Researcher: The target is a flavin reductase like domain-containing protein: MAPVDAALIDRVKQAHRAFPSGVTIVTALVAGRPIGLAVSAFSSVSMEPPTVLACVNSSSKSHADMCDAGHLGISVLSRTQSGVLAAFARSGGDKFRDVAWHQGRAETPLIDGAAATFEVQVVSRVEVGTHSVFFGEVTGVETSGVAPLVYLGGSFFDGDRLADP

The starting nanobody is: QVQLVESGGGVVQPGRSLRLSCAASGFTSESLIDGWYRQAPGKQRELVASILNSLGNTNYADSVKGRFTISRDNSKNTMYLQMNSLKPEDTAVYYCATLDFDFGIELPKDHWGQGTQVTVSS

Modelled complex:
């Protein structure tokens, strides 16, 4: 086992800040109860079939329940949804009480007003270090045309206010 | 490491105001959401107000909208909650909190103060 190199971890974190991302809320309905957490580690994997991934920290209180979920919802937050991010970025509490949401066809919770929503059927899960990578085939998708909330350089930006190079 | 120290709590009559302060030290350059939470006896901790540092956007619980204002003074690394028109229902221990967002790399680390008591009674 290689020891943890704190200096390398810091350099990797700094390098990640050069890579812009959206902000997603990954959700599930488990035993009739909605669960969710904020995730930036989201990616398209394939178009044949349409497949995405999301990475969920094993230490999250939602992780065990998400491992039991057969379907996940993924909501890409819009430029005006920093309040939704705040609600889902914290551990504990009733994250869904103060957030507008609805269920999709697979009954996954989907955030109202999102820039885009995905419903996926989980087809594979891989454990890597501190995270589980959930691979999901897309079974439903909607877009709204609203600009996203953007994460870059350790900061959040309004996707509608990005300037031309 | 992040350390948070709350101040400004106390006992006040309904309709009065208090201003809570949260002095913070040890922040990293990571994106942080600053927030105030409260816990009344026998109830779960609830979000009162939050502010997204990079955008300055604020969010409030419906029960405090129009009465409470969250703000931050970056030069003093201090977050504030101005509480106007206080009601007995606002009685709770108030906590300030920050998050280190490490979006999908590590679990965000919650940083909480010890809490300050606010009691509103006639």
């Amino acid at each position: 086992m290689a020891p943890v190199d704190a200096a390398l971890i810091d350099r990797v974190k700094q390098a990640h800040r050069a890579f812009p991302s959206g902000v997603t809320i990954v959700t599930a309905l488990v035993a009739g109860r909605p669960i969710g957490l904020a995730v930036s580690a989201f990616s398209s994997v394939s178009m044949e079939p349409p497949t995405v991934l999301a990475c969920v920290n094993s230490s999250s209180k939602s992780h065990a329940d998400m491992c039991d979920a057969g379907h996940l919802g993924i909501s890409v937050l819009s430029r005006t949804q920093s309040g939704v991010l705040a609600a889902f970025a914290r551990s504990g509490g009733d994250k869904f009480r103060d957030v507008a949401w609805h269920q999709g066809r697979a009954e996954t919770p989907l955030i109202d007003g999102a820039a885009a929503t995905f419903e996926v059927q989980v087809v594979s899960r891989v454990e890597v270090g501190t995270h589980s990578v959930f691979f999901g085939e897309v079974t439903g998708v909607e877009t709204s045309g609203v600009a996203p909330l953007v994460y870059l350089g350790g900061s959040f930006f309004d996707g509608d206010r990005l300037a031309d190079p | 490491q992040v350390q948070l120290v709350e101040s400004g709590g106390g006992v006040v009559q309904p309709g009065r105001s208090l201003r809570l302060s949260c002095a913070a030290s040890g922040f990293t350059s990571e994106s942080l959401i600053d927030g105030w939470y409260r816990q009344a006896p026998g109830k779960q901790r609830e979000l009162v107000a939050s502010i997204l540092n990079s955008l300055g956007n604020t969010n409030y619980a419906d029960s405090v909208k129009g009465r409470f204002t969250i703000s931050r003074d970056n030069s003093k690394n201090t977050m504030y909650l101005q509480m106007n028109s206080l009601k007995p229902e606002d009685t709770a221990v108030y906590y300030c909190a920050t998050l280190d967002f490490d979006f999908g790399i590590e679990l965000p680390k919650d940083h909480w103060g010890q809490g300050t008591q606010v009691t509103v009674s006639s």

Modeller: Every structure and binding outcome here is computed, not measured.

Researcher: What do the binder mutations Ser54→Asp in CDR2 and Gly104→Leu in CDR3 do?

Modeller: The old contacts are unknown, since the starting nanobody cannot be placed reliably. The calculation favors this candidate, making it the running best. Asp54 meets target Ser155 and hydrogen-bonds to the Phe156 backbone, while Leu104 rests against target His16 and Tyr151. Either could anchor its loop.

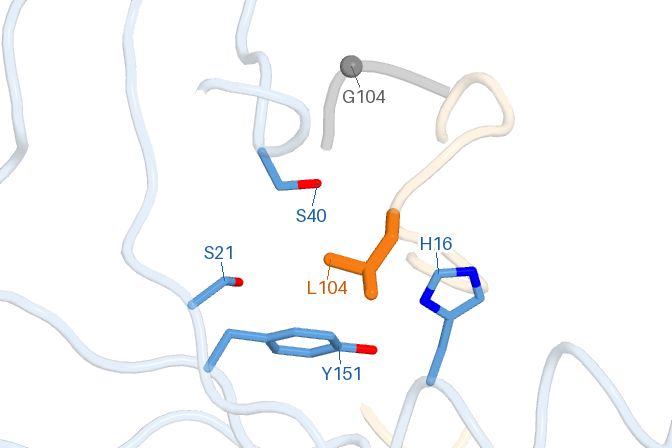
Gly104→Leu near target His16 and Tyr151, with the old binder overlaid on the new pose (old residue gray, new orange, target blue). Throughout, dashed lines are the polar contacts of just the one model drawn; the description keeps to bonds found in a majority of the models.

Researcher: What about Ile33→Glu in CDR1, Leu52→Phe in CDR2 and Asp110→Glu in CDR3?

Modeller: On the target, Ile33 touches Leu85 and Ala86, Leu52 touches Ser82 and Phe156, and Asp110 salt-bridges Arg90. The modelled interface improves, so all three stay. The pose shifts: Glu33 takes over the bridge, Glu110 only grazes the target, and Phe52 also reaches target Leu85. Charge pairing and broader hydrophobic cover may both contribute.

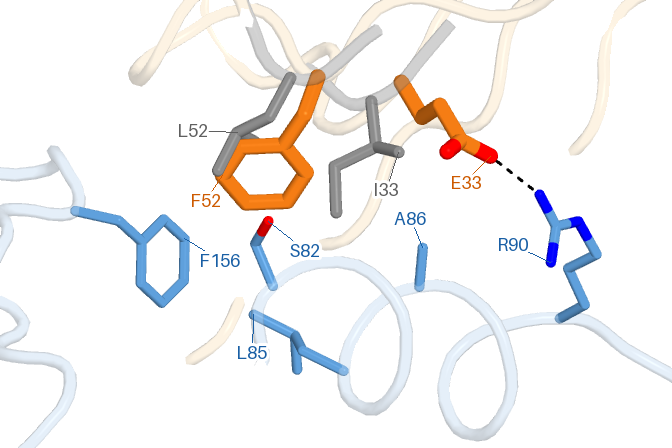
Leu52→Phe and Ile33→Glu with target Leu85, Arg90 and Phe156.

Researcher: And Asp54→Ser with Glu106→Ile in CDR3?

Modeller: Asp54 holds the target strand at Phe156; Glu106 touches target Val39 and hydrogen-bonds to Ser40. The pair is disfavored and dropped. No reliable pose remains, perhaps because polar anchoring is lost, though neither mutation is isolated.

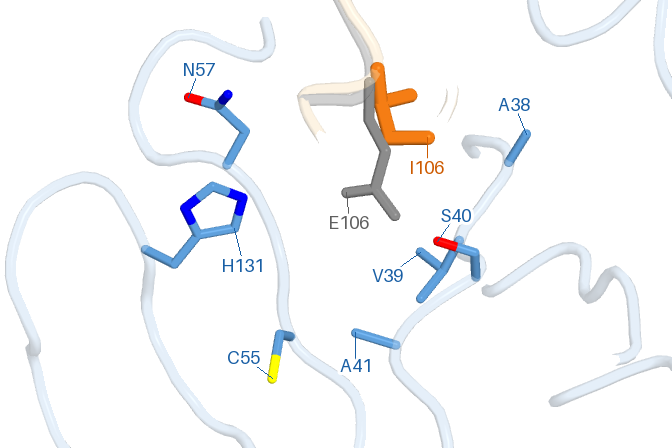
Glu106→Ile beside target Val39, Ser40 and His131.

Researcher: How about Asn57→Asp in CDR2 with Glu106→Gly?

Modeller: Binder Asn57 hydrogen-bonds to target Ser82, and Glu106 to target Ser40. The prediction is about level, so the running best stands. Asp57 keeps its bond, while Gly106 has no lasting contact, suggesting the glutamate is dispensable.

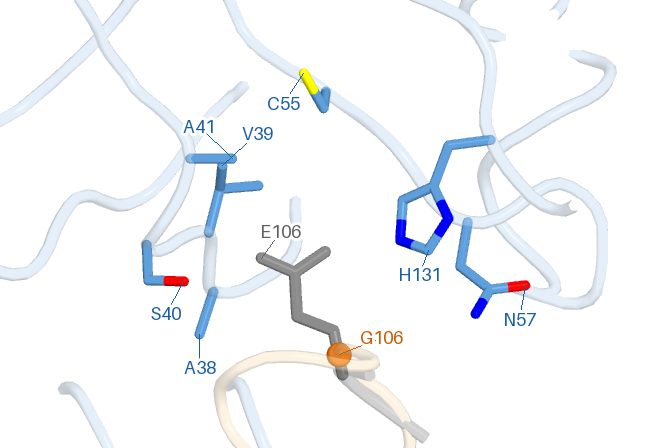
Glu106→Gly near target Val39 and Ser40.

Researcher: What does Pro108→Ser do in CDR3?

Modeller: Pro108 lies against target Ala89 and Ser91. Serine is favored and carried forward. It hydrogen-bonds to the Ala89 backbone, which proline cannot do. Leu104 also gains a backbone bond to target Ser40, and Glu110 bridges target Arg90, although binder Leu99 and Leu107 lose contacts. Removing the rigid ring probably lets the loop resettle.

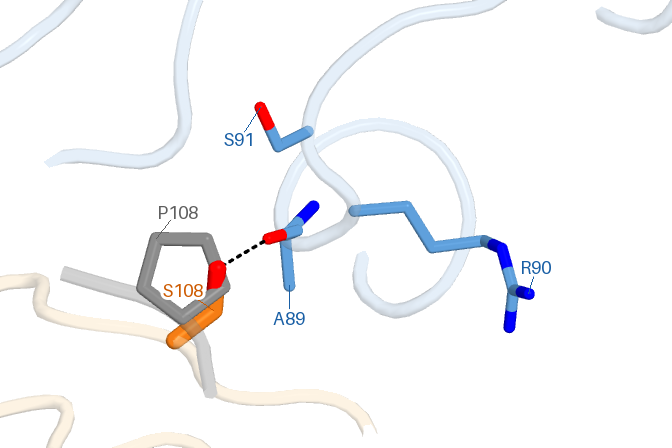
Pro108→Ser with target Ala89, Arg90 and Ser91.

Researcher: And Asp54→Tyr with Leu104→Pro?

Modeller: Asp54 bonds to the target's Phe156 backbone; Leu104 touches target Lys13 and His16 and bonds to Ser40. The modelled interface deteriorates sharply, and both are discarded. Those hydrogen bonds vanish, and binder Phe103 loses target Val23, Val39 and Ser40. Proline may distort CDR3, though tyrosine could share the blame.

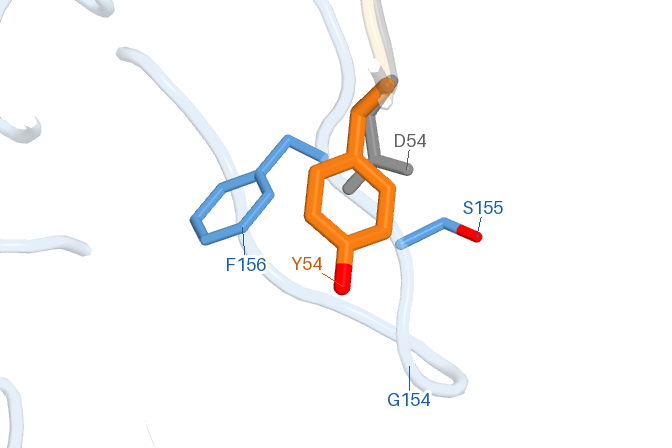
Asp54→Tyr beside target Ser155 and Phe156.

Researcher: What about Glu30→Arg in CDR1?

Modeller: Glu30 only brushes target Arg17. The outcome is essentially unchanged, so the mutation is not kept. Arg30 finds no steady partner, and Glu110 loses its bridge. The position seems too peripheral for charge to matter much.

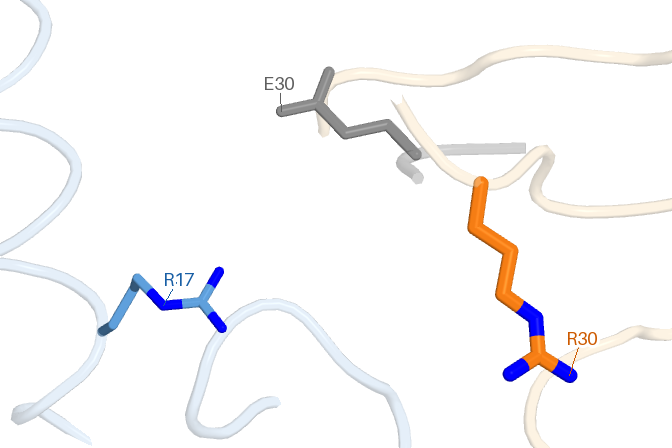
Glu30→Arg near target Arg17.

Researcher: And Phe52→His with the CDR3 mutations Phe103→Trp, Ile105→Gln and Glu106→Lys?

Modeller: On the target, Phe52 covers Leu85 and Phe156, and Phe103 nestles among Val23, Val39, Tyr151 and Phe156. Ile105's backbone bonds to target Asn57, and Glu106 to target Ser40 and His131. The calculation strongly disfavors the set, which is dropped. The binder has no dependable placement; crowding, lost hydrophobic contact or reversed charge could each be responsible.

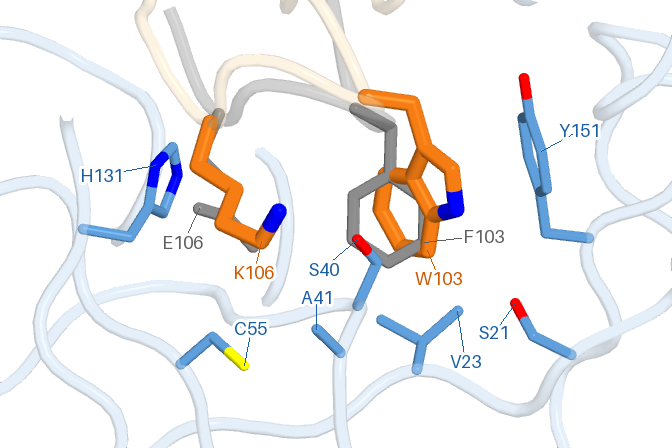
Phe103→Trp and Glu106→Lys among target Val23, Ser40, His131 and Tyr151.

Researcher: How do Glu30→Arg, Asn53→Val, Asn57→Asp and Ile105→Thr fare together?

Modeller: Glu30 grazes target Arg17, and Asn53 in CDR2 has no stable partner. Binder Asn57 bonds to target Ser82, and Ile105 to target Asn57. This candidate is favored and becomes the running best. Both bonds persist, Val53 stays unengaged, and Arg30 skims target Ser155. Binder Tyr37 and Leu104 lose hydrogen bonds, so the contacts do not explain the gain.

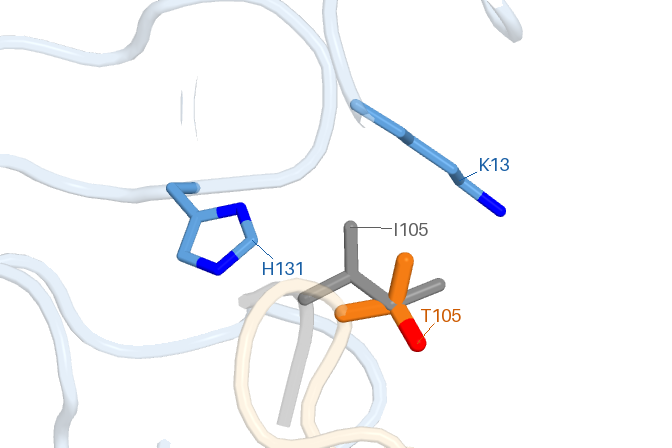
Ile105→Thr near target Lys13 and His131.

Researcher: What about Glu106→Gly alone?

Modeller: Here Glu106 hydrogen-bonds to target His131. The prediction hardly moves, and glutamate stays. Glycine gives up that bond, which apparently contributes little, while binder Tyr37 regains one to target Arg90.

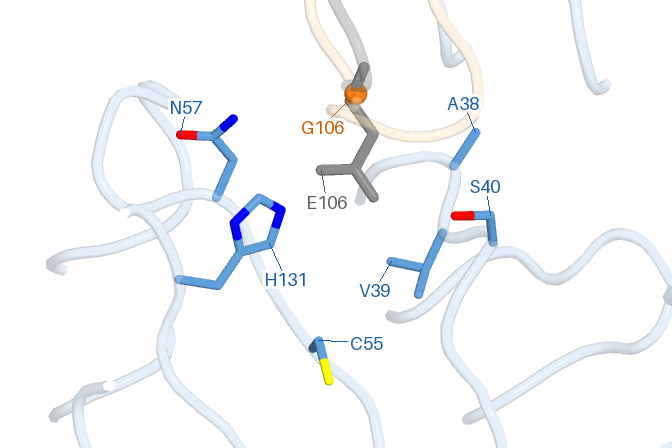
Glu106→Gly beside target Ser40 and His131.

Researcher: And Asp54→Ser, Leu55→Gly, Leu104→Gly and Thr105→Ile?

Modeller: In CDR2, Asp54 and Leu55 line the target strand from Ser155 to Phe157. Leu104 meets target Lys13 and His16, and Thr105 bonds to target Asn57. This combination is heavily disfavored and set aside. No convincing pose emerges, plausibly because both loops lose supporting side chains and gain flexibility.

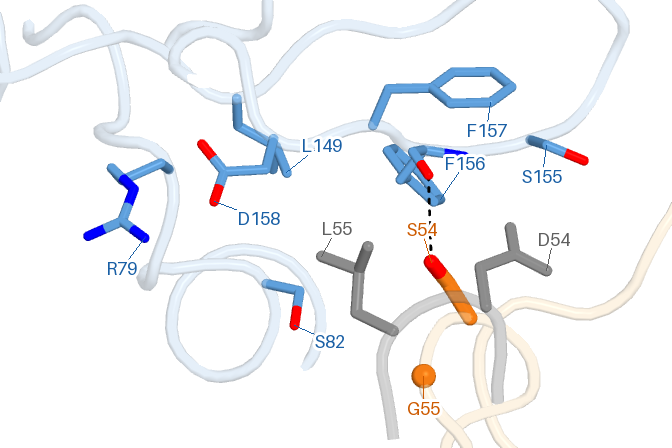
Asp54→Ser and Leu55→Gly along target Ser155, Phe156 and Phe157.

Researcher: What happens with Asp100→Glu, Glu106→Gly and Leu107→Lys in CDR3?

Modeller: Only Glu106 has a steady partner, target His131. The result is roughly even, leaving the running best in place. None of the replacements engages the target, so these positions appear to have some latitude.

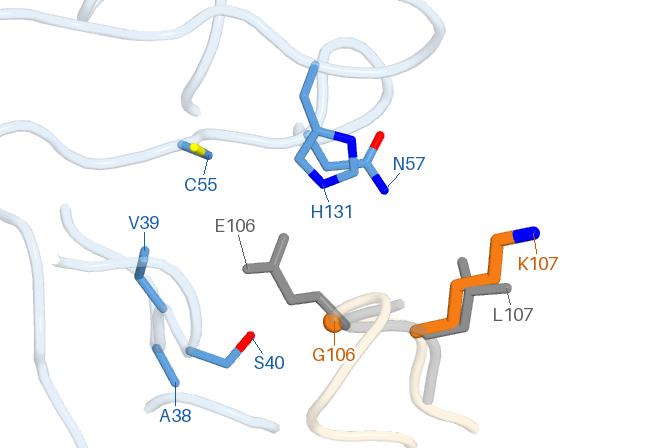
Glu106→Gly and Leu107→Lys near target Ser40, Asn57 and His131.

Researcher: And Ser31→Pro in CDR1 with Asp100→Glu?

Modeller: Neither old residue has a lasting target contact. The modelled interface improves, and both are kept. The replacements also stay unengaged, but Leu55 now reaches target Arg79 and Phe156, and Asp57 salt-bridges that arginine. Proline may stiffen CDR1 and indirectly seat CDR2, though its effect is not isolated.

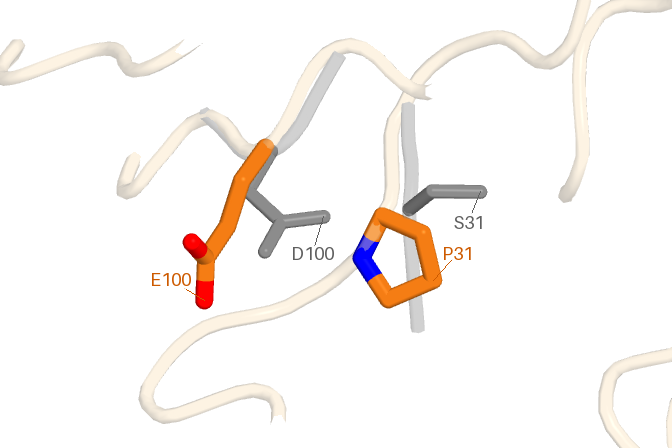
Ser31→Pro and Asp100→Glu, with no target residue close enough to draw.

Researcher: How about Leu99→Asn, Glu106→His and Glu110→Asn in CDR3?

Modeller: Leu99 leans on target Arg90, Glu110 pairs with its charge, and Glu106 bonds to target Ser40 and His131. The calculation strongly disfavors this candidate, so nothing carries over. His106 still bonds to Ser40, but Asn99 scarcely reaches the target, Asn110 trades its bridge for a bond to target Ser91, and CDR2 releases target Arg79. A looser hold on both arginines is a likely cause.

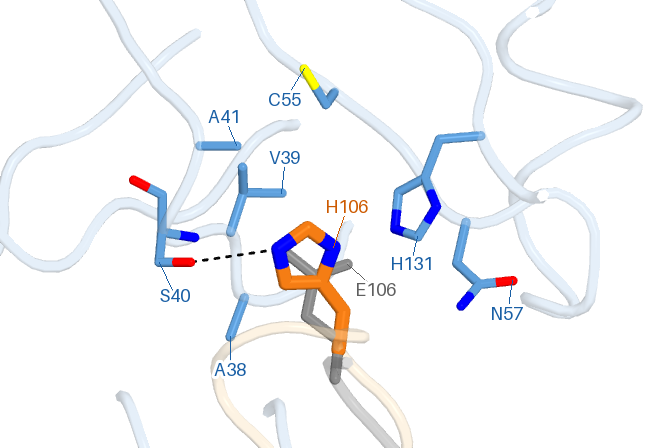
Glu106→His with target Val39, Ser40 and His131.

Researcher: And Glu33→Ile, Leu55→Gly and Asp57→Asn?

Modeller: Glu33 and Asp57 bridge target Arg90 and Arg79 respectively, while Leu55 covers target Arg79, Phe156 and Phe157. The modelled interface deteriorates greatly, and the running best stands. Ile33 touches target Ala86, but both bridges disappear and Gly55 makes little contact. Lost charge pairing and packing probably combine.

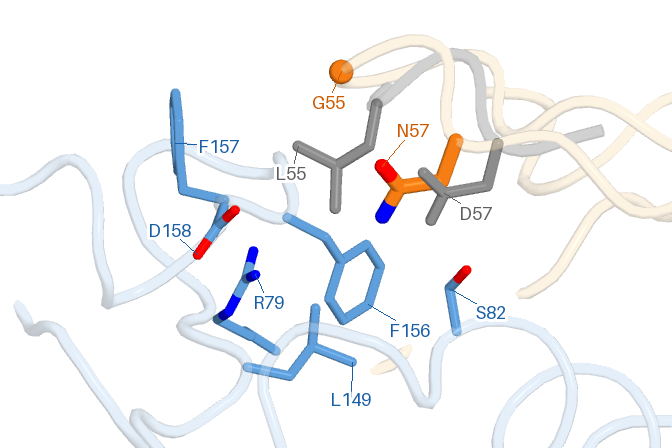
Leu55→Gly and Asp57→Asn near target Arg79, Ser82 and Phe156.

Researcher: What about Leu55→Phe with Glu106→Lys?

Modeller: Leu55 sits against target Arg79, Phe156 and Phe157; Glu106 bonds to target Ser40 and His131. The pair is strongly disfavored and dropped. Phe55 exchanges Arg79 for target Leu149, and Lys106 lies against target Ala38 and Val39 without hydrogen bonds. Asp57 and Asp102 lose their bridges to target Arg79 and Lys13, and Phe103 its bond to Ser40. Added bulk or positive charge could be unseating the loops.

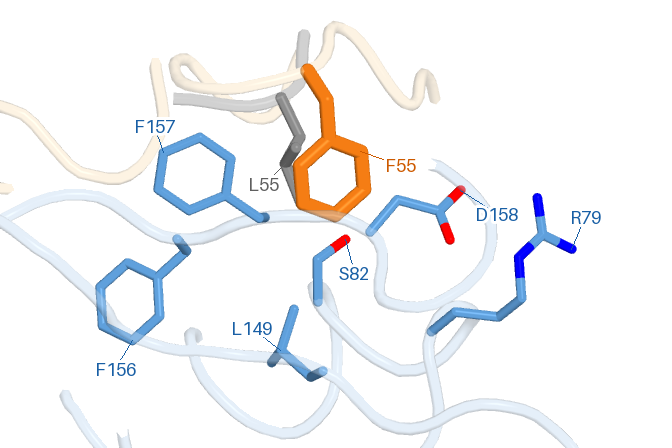
Leu55→Phe among target Arg79, Leu149, Phe156 and Phe157.

Researcher: And Phe52→Tyr, Asp57→Arg and Ser108→Thr?

Modeller: Phe52 contacts target Ser82, Leu85 and Phe156, Asp57 bridges target Arg79, and Ser108 bonds to target Ala89. The modelled interface deteriorates markedly, so none is kept. Thr108 preserves its bond, but Tyr52 leaves the hydrophobic residues for target Gly83, and Arg57 disengages. Repulsion from Arg79 and a poorly accommodated hydroxyl are plausible reasons.

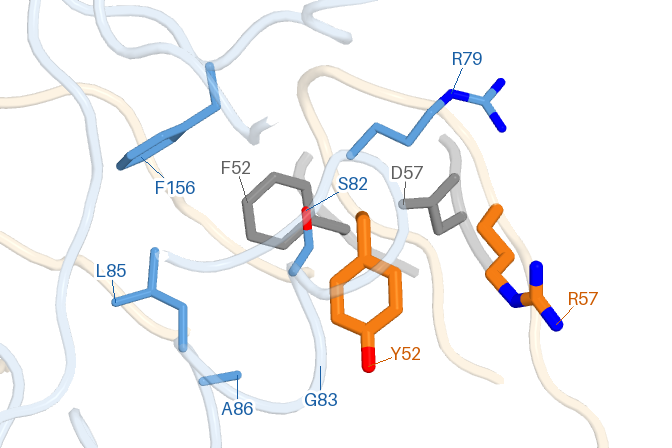
Phe52→Tyr and Asp57→Arg with target Arg79, Ser82, Leu85 and Phe156.

Researcher: Which design is best overall?

Modeller: The one that gains Pro31 and Glu100, strongly favored over the start by the calculation: QVQLVESGGGVVQPGRSLRLSCAASGFTSRPLEDGWYRQAPGKQRELVASIFVDLGDTNYADSVKGRFTISRDNSKNTMYLQMNSLKPEDTAVYYCATLEFDFLTELSKEHWGQGTQVTVSS

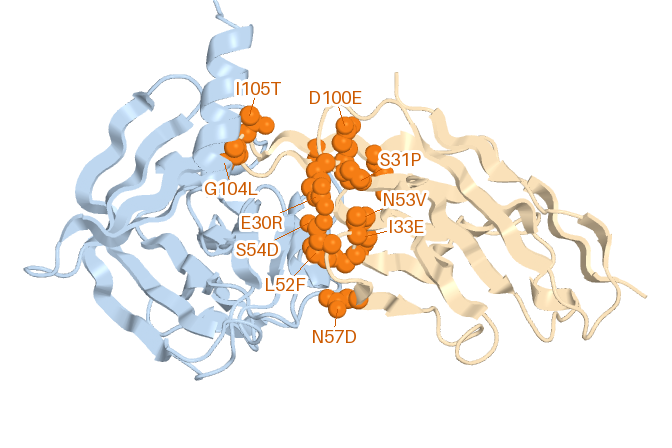
The final complex, with the target pale blue, the binder pale orange and side chains that differ from the start as orange spheres.

Researcher: What does this target want from a binder?

Modeller: The predictions favor hydrophobic contacts flanked by acidic residues. Binder Leu32, Phe52, Leu55 and Phe103 gather around target Phe156, while Leu104 meets the target helix at Lys13 and His16. Glu33 and Glu110 pair with target Arg90, Asp57 with target Arg79, and Asp102 with target Lys13. Short polar side chains, Asp54 and Ser108, bond to the target's backbone.

The calculation disfavors candidates that strip the acids facing the arginines, replace Asp54, Phe52 or Phe103, shrink or enlarge Leu55, or put glycine or proline at binder position 104. Position 106 tolerates glycine, whereas isoleucine, histidine and lysine appear only in disfavored candidates. These warnings come from combined mutations, so each one's individual cost remains uncertain.